The target is a TetR-family transcriptional regulator from Burkholderiales, possibly a single domain of it. Its binding site is mostly helical, with a hydrophobic stretch including L20, Y61, F62, A70 and V71, bordered by acidic E60, E66 and D132.

Target sequence: MKEALPIKATRRRPAQSRALVTAEAIQQAFVQLLVEHGYDKVSIRQVTTAAGVGIGSFYEYFASKEALAAVCVHLRIKRIAAEMSECIPATRAEALPARVDALLNAQIRAPLAEPEQWSTLFLLERRVSGIDAYRKLYAEFVQLWAGMLASASDWPADAPTEDAAFAVHAMIYGLVSQALMTRTAPHDTAALRRLLHTAVHGYLSVMAPRAYRLYRFGS

The starting binder is a 64-residue minibinder: MTREELEERAEKALSRLSKRNDPGYTEMVAFQIRLLFETAYNGDGDKDEEIEKLIKFLERIEKQ

Modelled complex:
């Protein structure tokens, strides 16, 4: 029978290898334990037990606990960048304020959806990420913003696009990471979202006043 | 072993690994290799210790 009934709904996707599936299970176990216990109290043995693998298997995939942590942070941040990259062409027909809304929401969706996890990930980033990886990721986010601004027909041709993109990303990264790291749960993510939208749109309304002529702050 | 010799060793290991049609896994390994190089040669820690970690990881990848 060529098309069996979907009786094996748990079948693994063909595009993923067993190695990648195992490495992802280790990462998911690590992140869960990280949130529950904090980085210093998580051992490799706890991670392998929670992931259902042997301790020798851990070292087939990860150089160390520190390398595992760096991979977890890096890949989760890369997922945000990927979501933003998809958002940019999807809004190409919209006016600049609507495009800014969409891109900002894409960038903040994951941290605001999982604030306790991302509070921990931002703290971890500061201790385990290498400076070259950090600089490359930061530049990637700045380039996403610069590319969107430059592609918007209502963005002024003479505006300092690279500086504006840098400022916008710095505001978002700074506000999100600081709010999640310095405030106790439960997080008021609605208030944080409003703060972010005010800061970013406020700044960009100075840079592109004609595009923001009809925009209503806080209304 | 020189940095250039380790870089060649890493490139060979990654090239061989990439032929297994497992691009997600290969990318994860490549990221860790880059991090280990950065830590060993651009970091503030004990360079000999960090180079040893890099060599040990390369040996594990080469056995795969």
């Amino acid at each position: 029978m060529k098309e069996a009934l979907p009786i094996k709904a748990t079948r693994r996707r063909p595009a993923q290898s067993r190695a990648l599936v195992t490495a992802e299970a280790i990462q998911q176990a690590f992140v869960q334990l990280l949130v529950e216990h904090g980085y210093d109290k998580v051992s490799i043995r706890q991670v392998t037990t929670a992931a259902g693998v042997g301790i020798g298997s851990f070292y087939e995939y990860f150089a160390s606990k520190e390398a595992l942590a760096a991979v977890c942070v890096h890949l989760r941040i890369k997922r945000i960048a990927a979501e933003m990259s998809e958002c940019i062409p999807a809004t190409r027909a919209e006016a600049l304020p609507a495009r800014v809304d969409a891109l900002l929401n894409a960038q903040i969706r994951a941290p605001l959806a999982e604030p306790e996890q991302w509070s921990t990930l931002f703290l971890l980033e500061r201790r385990v990420s290498g400076i070259d990886a950090y600089r490359k990721l930061y530049a990637e986010f700045v380039q996403l913003w610069a590319g969107m601004l430059a592609s918007a027909s209502d963005w002024p041709a003479d505006a300092p696009t690279e500086d504006a993109a840098f400022a916008v990303h710095a505001m978002i990264y700074g506000l999100v990471s600081q709010a999640l790291m310095t405030r106790t749960a439960p997080h008021d993510t609605a208030a944080l979202r409003r703060l972010l939208h005010t800061a970013v749109h406020g700044y960009l309304s100075v840079m592109a006043p004609r595009a923001y002529r009809l925009y209503r702050f806080g209304s | 072993m020189t940095r250039e010799e380790l870089e060649e060793r890493a490139e060979k290991a990654l090239s061989r690994l990439s032929k297994r049609n497992d691009p997600g896994y290969t990318e994860m390994v490549a990221f860790q290799i880059r991090l280990l190089f950065e830590t060993a040669y651009n970091g503030d820690g004990d360079k000999d210790e960090e180079i040893e970690k890099l060599i040990k990881f390369l040996e594990r990848i080469e056995k795969q």

Its second helix lays Y25, M28, F31 and Q32 across the site, while F57 and R60 reach in from the third. All structures here are computed, and every statement about binding comes from prediction rather than measurement.

Problem: What does F31S do, in the binder's second helix?

Solution: It is predicted to weaken binding greatly. The phenylalanine rests on target A70, V71 and H74, and with serine the binder has no reliable placement. A small polar side chain probably cannot fill this hydrophobic spot. The starting binder remains the working design.

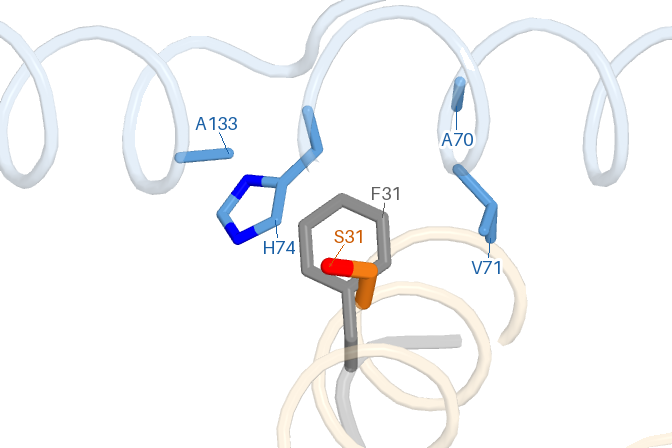
F31S beside target A70, V71 and H74, with the old side chain gray, the new one orange and target residues blue. Each close-up shows one of several predicted models, with close polar atoms joined by dashes; some don't hold up in repeat predictions, and the text doesn't count them.

Problem: How does D22P fare, in the loop before that helix?

Solution: The variant is predicted to bind more tightly and becomes the working design. Proline trades a hydrogen bond to target S17 for packing against S17 and L20, and binder Y25 gains contact with target A23. The nonpolar ring may suit the leucine while stiffening the loop.

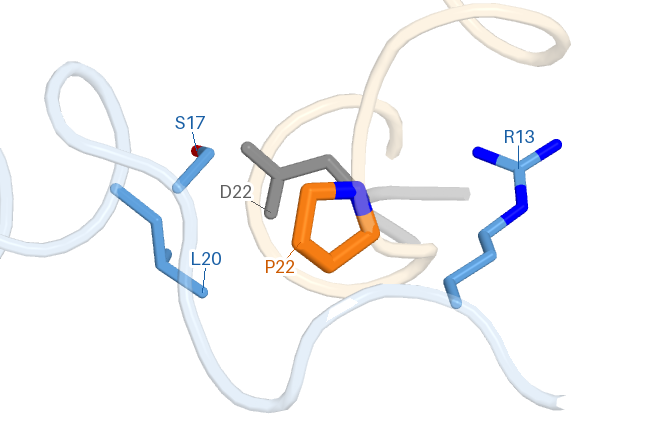
D22P near target S17 and L20, with the old binder laid onto the new pose.

Problem: What follows from G24E and L35Y, both in the second helix?

Solution: The pair is predicted to stabilize the complex and is carried forward. E24 packs on target L20, which glycine only brushes. Y35 covers target E66, A67 and A70, where leucine hardly reaches the surface. Added coverage may help, as may replacing a helical glycine, but neither change can be credited alone.

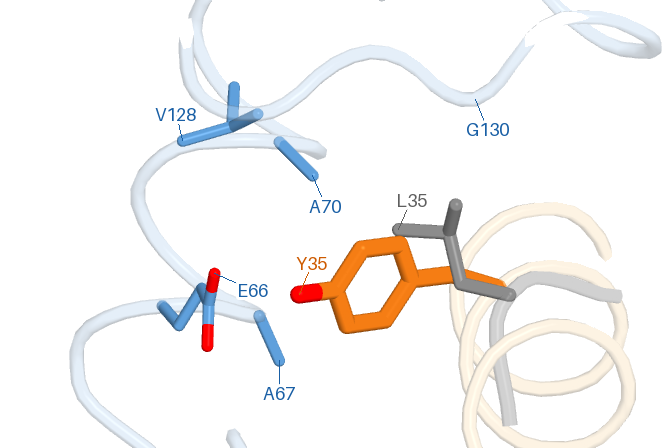
L35Y with target E66, A67 and A70.

Problem: What about P22D, Y35A, K47P and Q64E together?

Solution: They are predicted to destabilize the complex severely. D22 still meets target L20, but A35 loses the tyrosine's contacts, and terminal E64 gives up a hydrogen bond to the backbone of target E60. Position 47 is off the interface, though proline could disrupt the third helix. The causes cannot be separated.

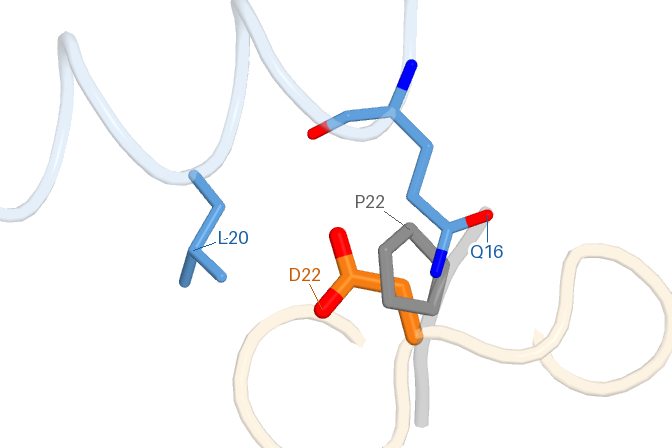
P22D beside target Q16 and L20.

Problem: What happens with Y25I, early in the second helix?

Solution: Predicted binding is essentially unchanged, so the working design keeps Y25. Isoleucine loses target A23 but holds A19, L20 and Y61. Hydrophobic contact seems to matter more here than the ring or its hydroxyl.

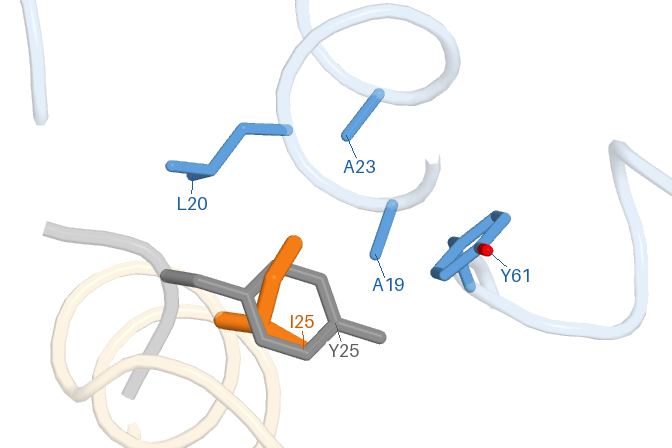
Y25I among target A19, L20, A23 and Y61.

Problem: What is the effect of L36I, farther along that helix?

Solution: The complex is predicted to be about as stable, and L36 stays. Isoleucine only grazes target A63, on which leucine packs, while binder K53 picks up that contact. The leucine's packing appears replaceable.

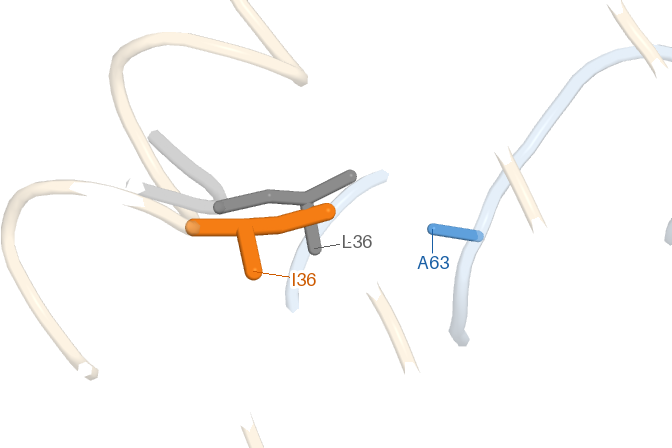
L36I next to target A63.

Problem: How do R20Y, Y25W, F57Y and R60Y fare as a set?

Solution: This variant is predicted to bind far more weakly. Of the tyrosine's partners, W25 retains only target L20, and Y57 comes away from target F62 and A63. Y60 packs on target E60 and Y61 but loses the hydrogen bond to the Y59 backbone, while first-helix Y20 no longer bonds to target Q16. The new rings may collectively spoil the fit.

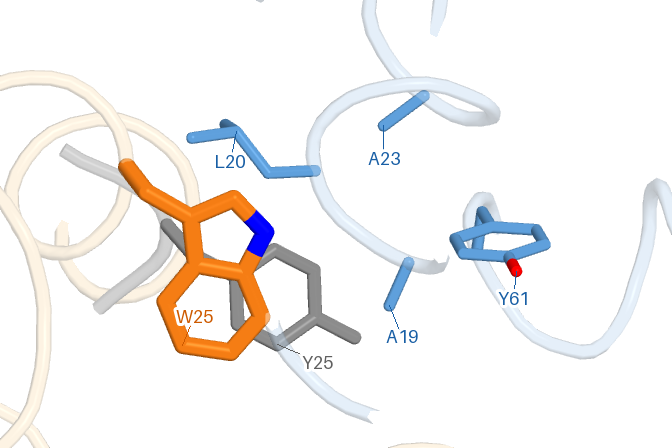
Y25W with target A19, L20, A23 and Y61.

Problem: What comes of N21Q, M28I, Q32L and E38M?

Solution: A large weakening of binding is predicted, and no dependable pose emerges. In the working design, loop residue N21 skims the target, M28 lies on target A23, F62, V71 and L75, and E38 sits near like-charged target D132. Q32 hydrogen bonds to the backbone of target Y61 and A63. Leucine cannot do that, making it a plausible but unproven culprit.

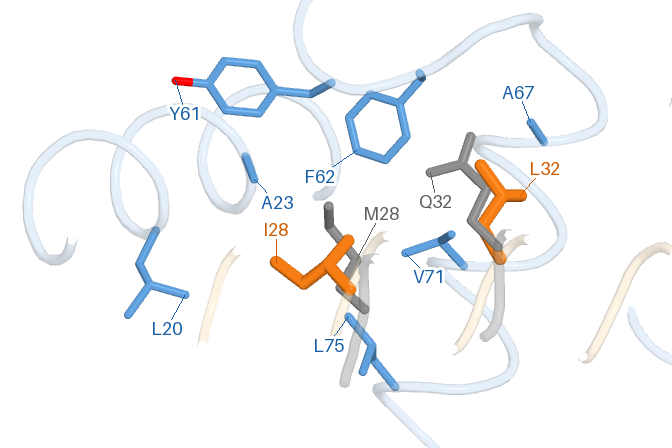
M28I and Q32L near target Y61, F62, A67, V71 and L75.

Problem: What do E24Y, Y35N, E38R and R60F do together?

Solution: They are predicted to destabilize the complex markedly. Binder Y24 shifts from target L20 to the target's own E24, and neither N35 nor R38 holds a lasting contact. F60 loses the bond to the target Y59 backbone, and binder Q32 loses its bond to target A63. Several anchors loosen, with no single change clearly responsible.

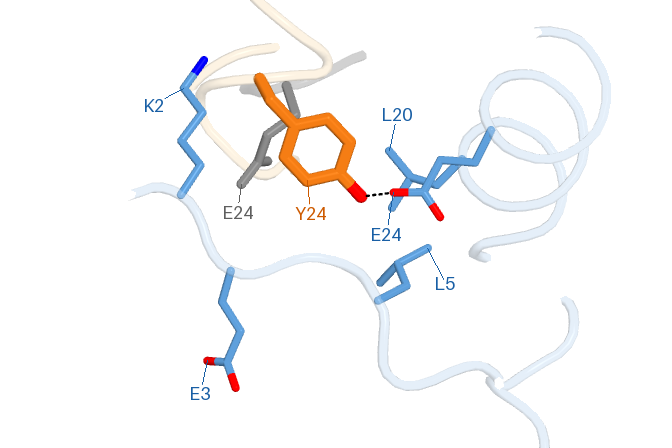
E24Y beside target L20 and E24.

Problem: And Y35N by itself?

Solution: It is predicted to bind about as tightly, and Y35 is retained. Asparagine gives up the packing on target E66, A67 and A70, while binder E27 gains a hydrogen bond to target H74. The ring thus seems dispensable, and Y35N alone does not explain the preceding result.

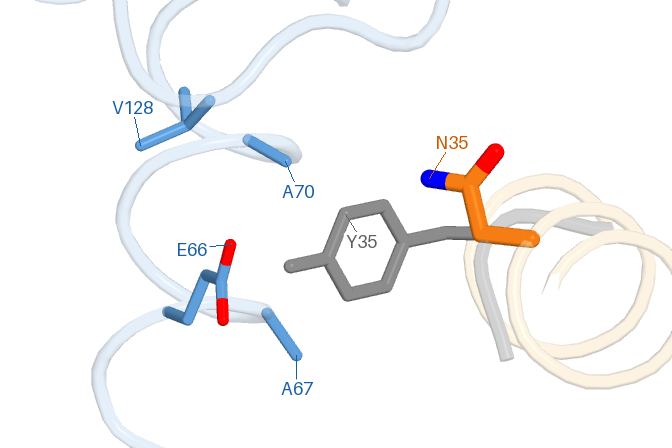
Y35N near target E66, A67 and A70.

Problem: What results from E24H with F31L?

Solution: The pair is predicted to weaken binding sharply. H24 keeps target L20 and adds target E24, but L31 leaves target A70 and V71, touching H74 and L75 instead. Given the serine result, lost phenylalanine packing is the likelier cause, though it is not isolated.

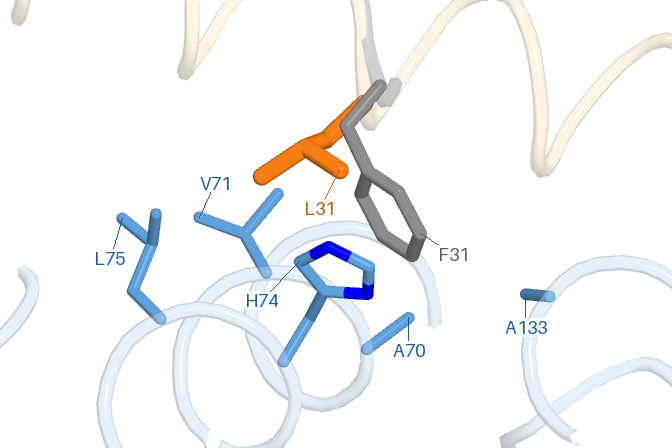
F31L with target A70, V71, H74 and L75.

Problem: How does Q32E fare, in the middle of the interface?

Solution: Predicted stability is much the same, so Q32 stays. The similarly shaped glutamate preserves packing on target F62, A67 and V71 and the bond to the A63 backbone. It lacks the amide hydrogens to donate to a carbonyl, and the Y61 bond disappears, apparently at little cost.

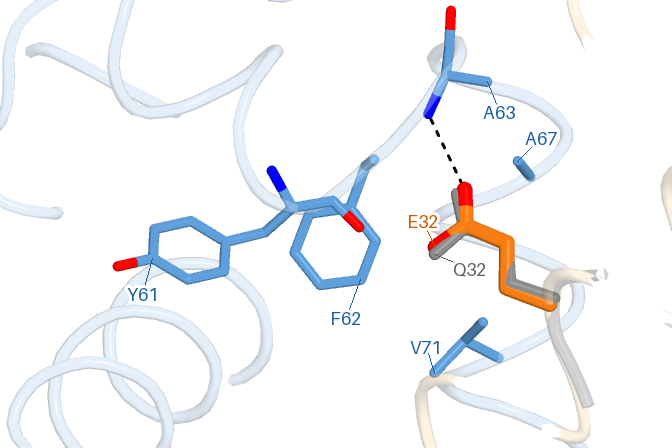
Q32E among target Y61, F62, A63, A67 and V71.

Problem: What about Q32K at the same position?

Solution: Lysine is predicted to weaken binding drastically, leaving no trustworthy pose. Unlike glutamine and glutamate, it cannot accept a hydrogen bond, which the target A63 backbone may require. Its longer, positive side chain may also fit poorly against target F62 and V71.

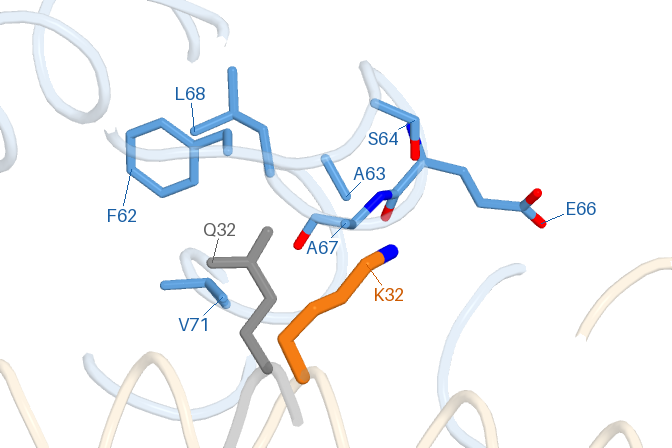
Q32K near target F62, A63, A67 and V71, with the variant laid onto the earlier design's pose.

Problem: What does the charge reversal E24R do?

Solution: Predicted binding holds roughly level, and the binder keeps glutamate. Arginine still packs on target L20 and forms a salt bridge with target E24, but approaches positive target R79. Attraction and repulsion may cancel, or charge may matter little here.

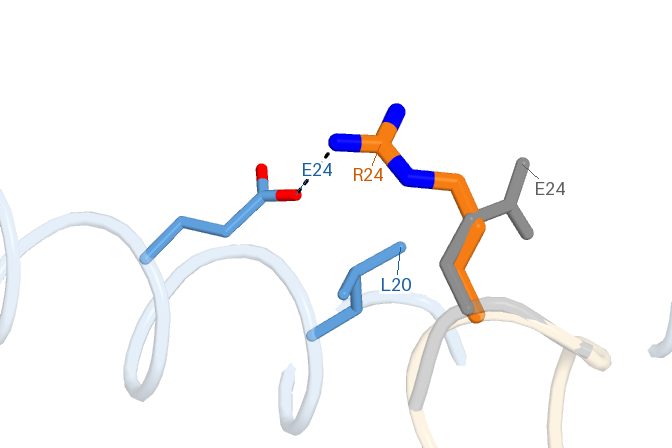
E24R beside target L20 and E24.

Problem: What follows from F31I with F57L?

Solution: The variant is predicted to bind more weakly. I31 maintains contact with target A70, V71 and H74 and adds L75, whereas L57 loses hold of target F62 and A63. That points toward position 57, although isoleucine may also fill its spot less well than phenylalanine.

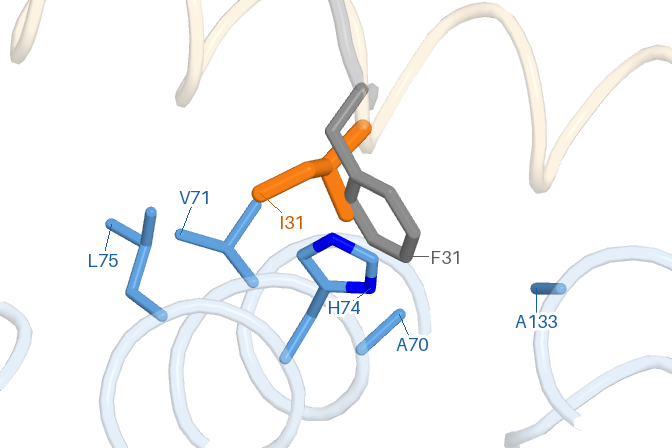
F31I with target A70, V71, H74 and L75.

Problem: How do N21Q, M28I, T39K and R60N fare together?

Solution: They are predicted to strengthen binding, and this variant becomes the working design. Q21 gains a hydrogen bond to target S17, and K39 forms a salt bridge with target E66, where threonine has no lasting contact. I28 loses target A23 but keeps F62, V71 and L75, and N60 preserves the bond to the target Y59 backbone. The new polar contacts may explain the gain, though none is tested alone. The earlier loss with N21Q and M28I now seems more attributable to Q32L or E38M.

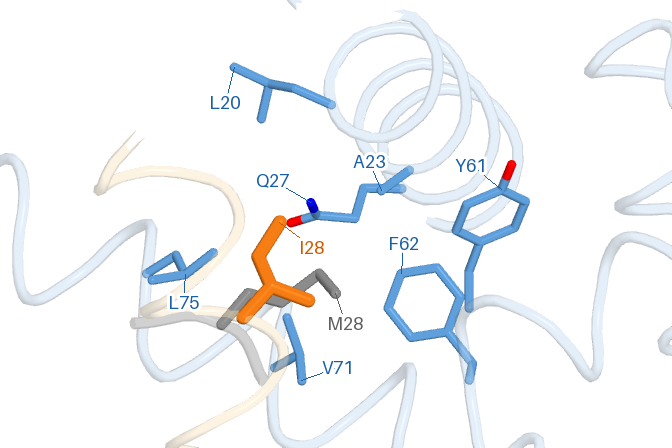
M28I with target A23, F62, V71 and L75.

Problem: What do Y25I and R34S do on this background?

Solution: Little change in binding is predicted, and neither is adopted. I25 again holds target A19, L20 and Y61 without A23, while second-helix position 34 has no persistent target contact as either residue. Binder Q21 loses its bond to target S17, suggesting that bond is not essential.

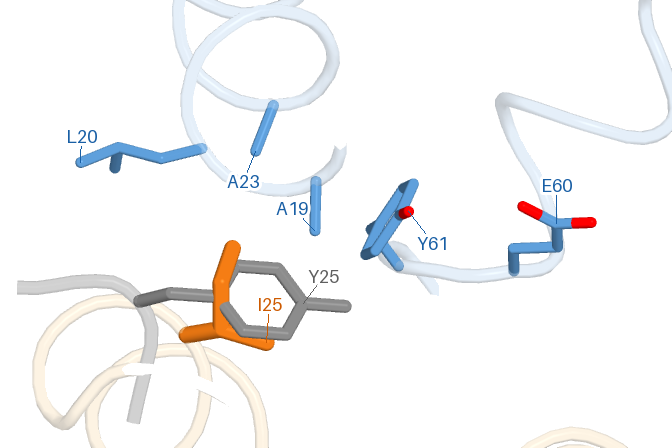
Y25I among target A19, L20, A23 and Y61.

Problem: What is the effect of E24F with I61Y?

Solution: The pair is predicted to destabilize the complex greatly. F24 packs on target L20 and L75. The binder's new third-helix Y61 hydrogen bonds to the backbone of target E60, which isoleucine scarcely reaches, while binder Q64 loses that bond. These contacts do not explain so large a drop.

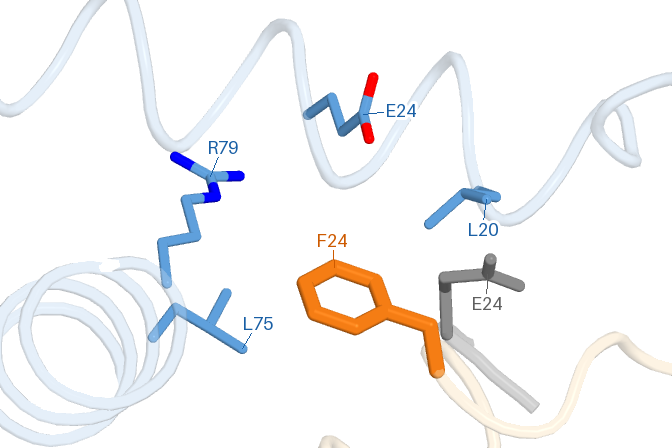
E24F near target L20, E24, L75 and R79.

The best design overall carries N21Q, D22P, G24E, M28I, L35Y, T39K and R60N, and is predicted to bind far more tightly than the start: MTREELEERAEKALSRLSKRQPPEYTEIVAFQIRYLFEKAYNGDGDKDEEIEKLIKFLENIEKQ

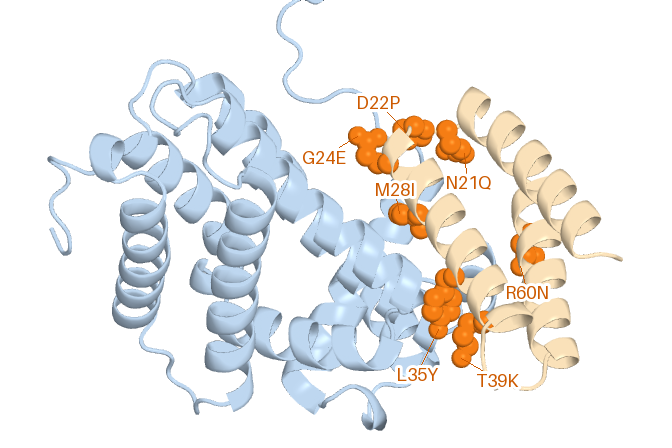
The final complex, with the target pale blue, the binder pale orange and side chains that differ from the start as orange spheres.

The predictions favor a binder whose second helix covers the target's hydrophobic stretch. At its center, they favor phenylalanine at binder position 31, against target A70, V71 and H74, and glutamine or glutamate at 32, bonding to the A63 backbone. Around these, they favor hydrophobic side chains at 25 and 28, proline at 22 against target L20 and, less certainly, phenylalanine at 57. K39 opposite target E66 and N60 at the Y59 backbone belong to a favored combination. Position 24 accepts glutamate or arginine, and 35 accepts tyrosine or asparagine.

The clearest things to avoid are serine at 31 and lysine at 32. Leucine at 31, 32 or 57, aromatic rings at 24 or 60, and proline in the third helix are also suspect, though each appears only alongside other changes.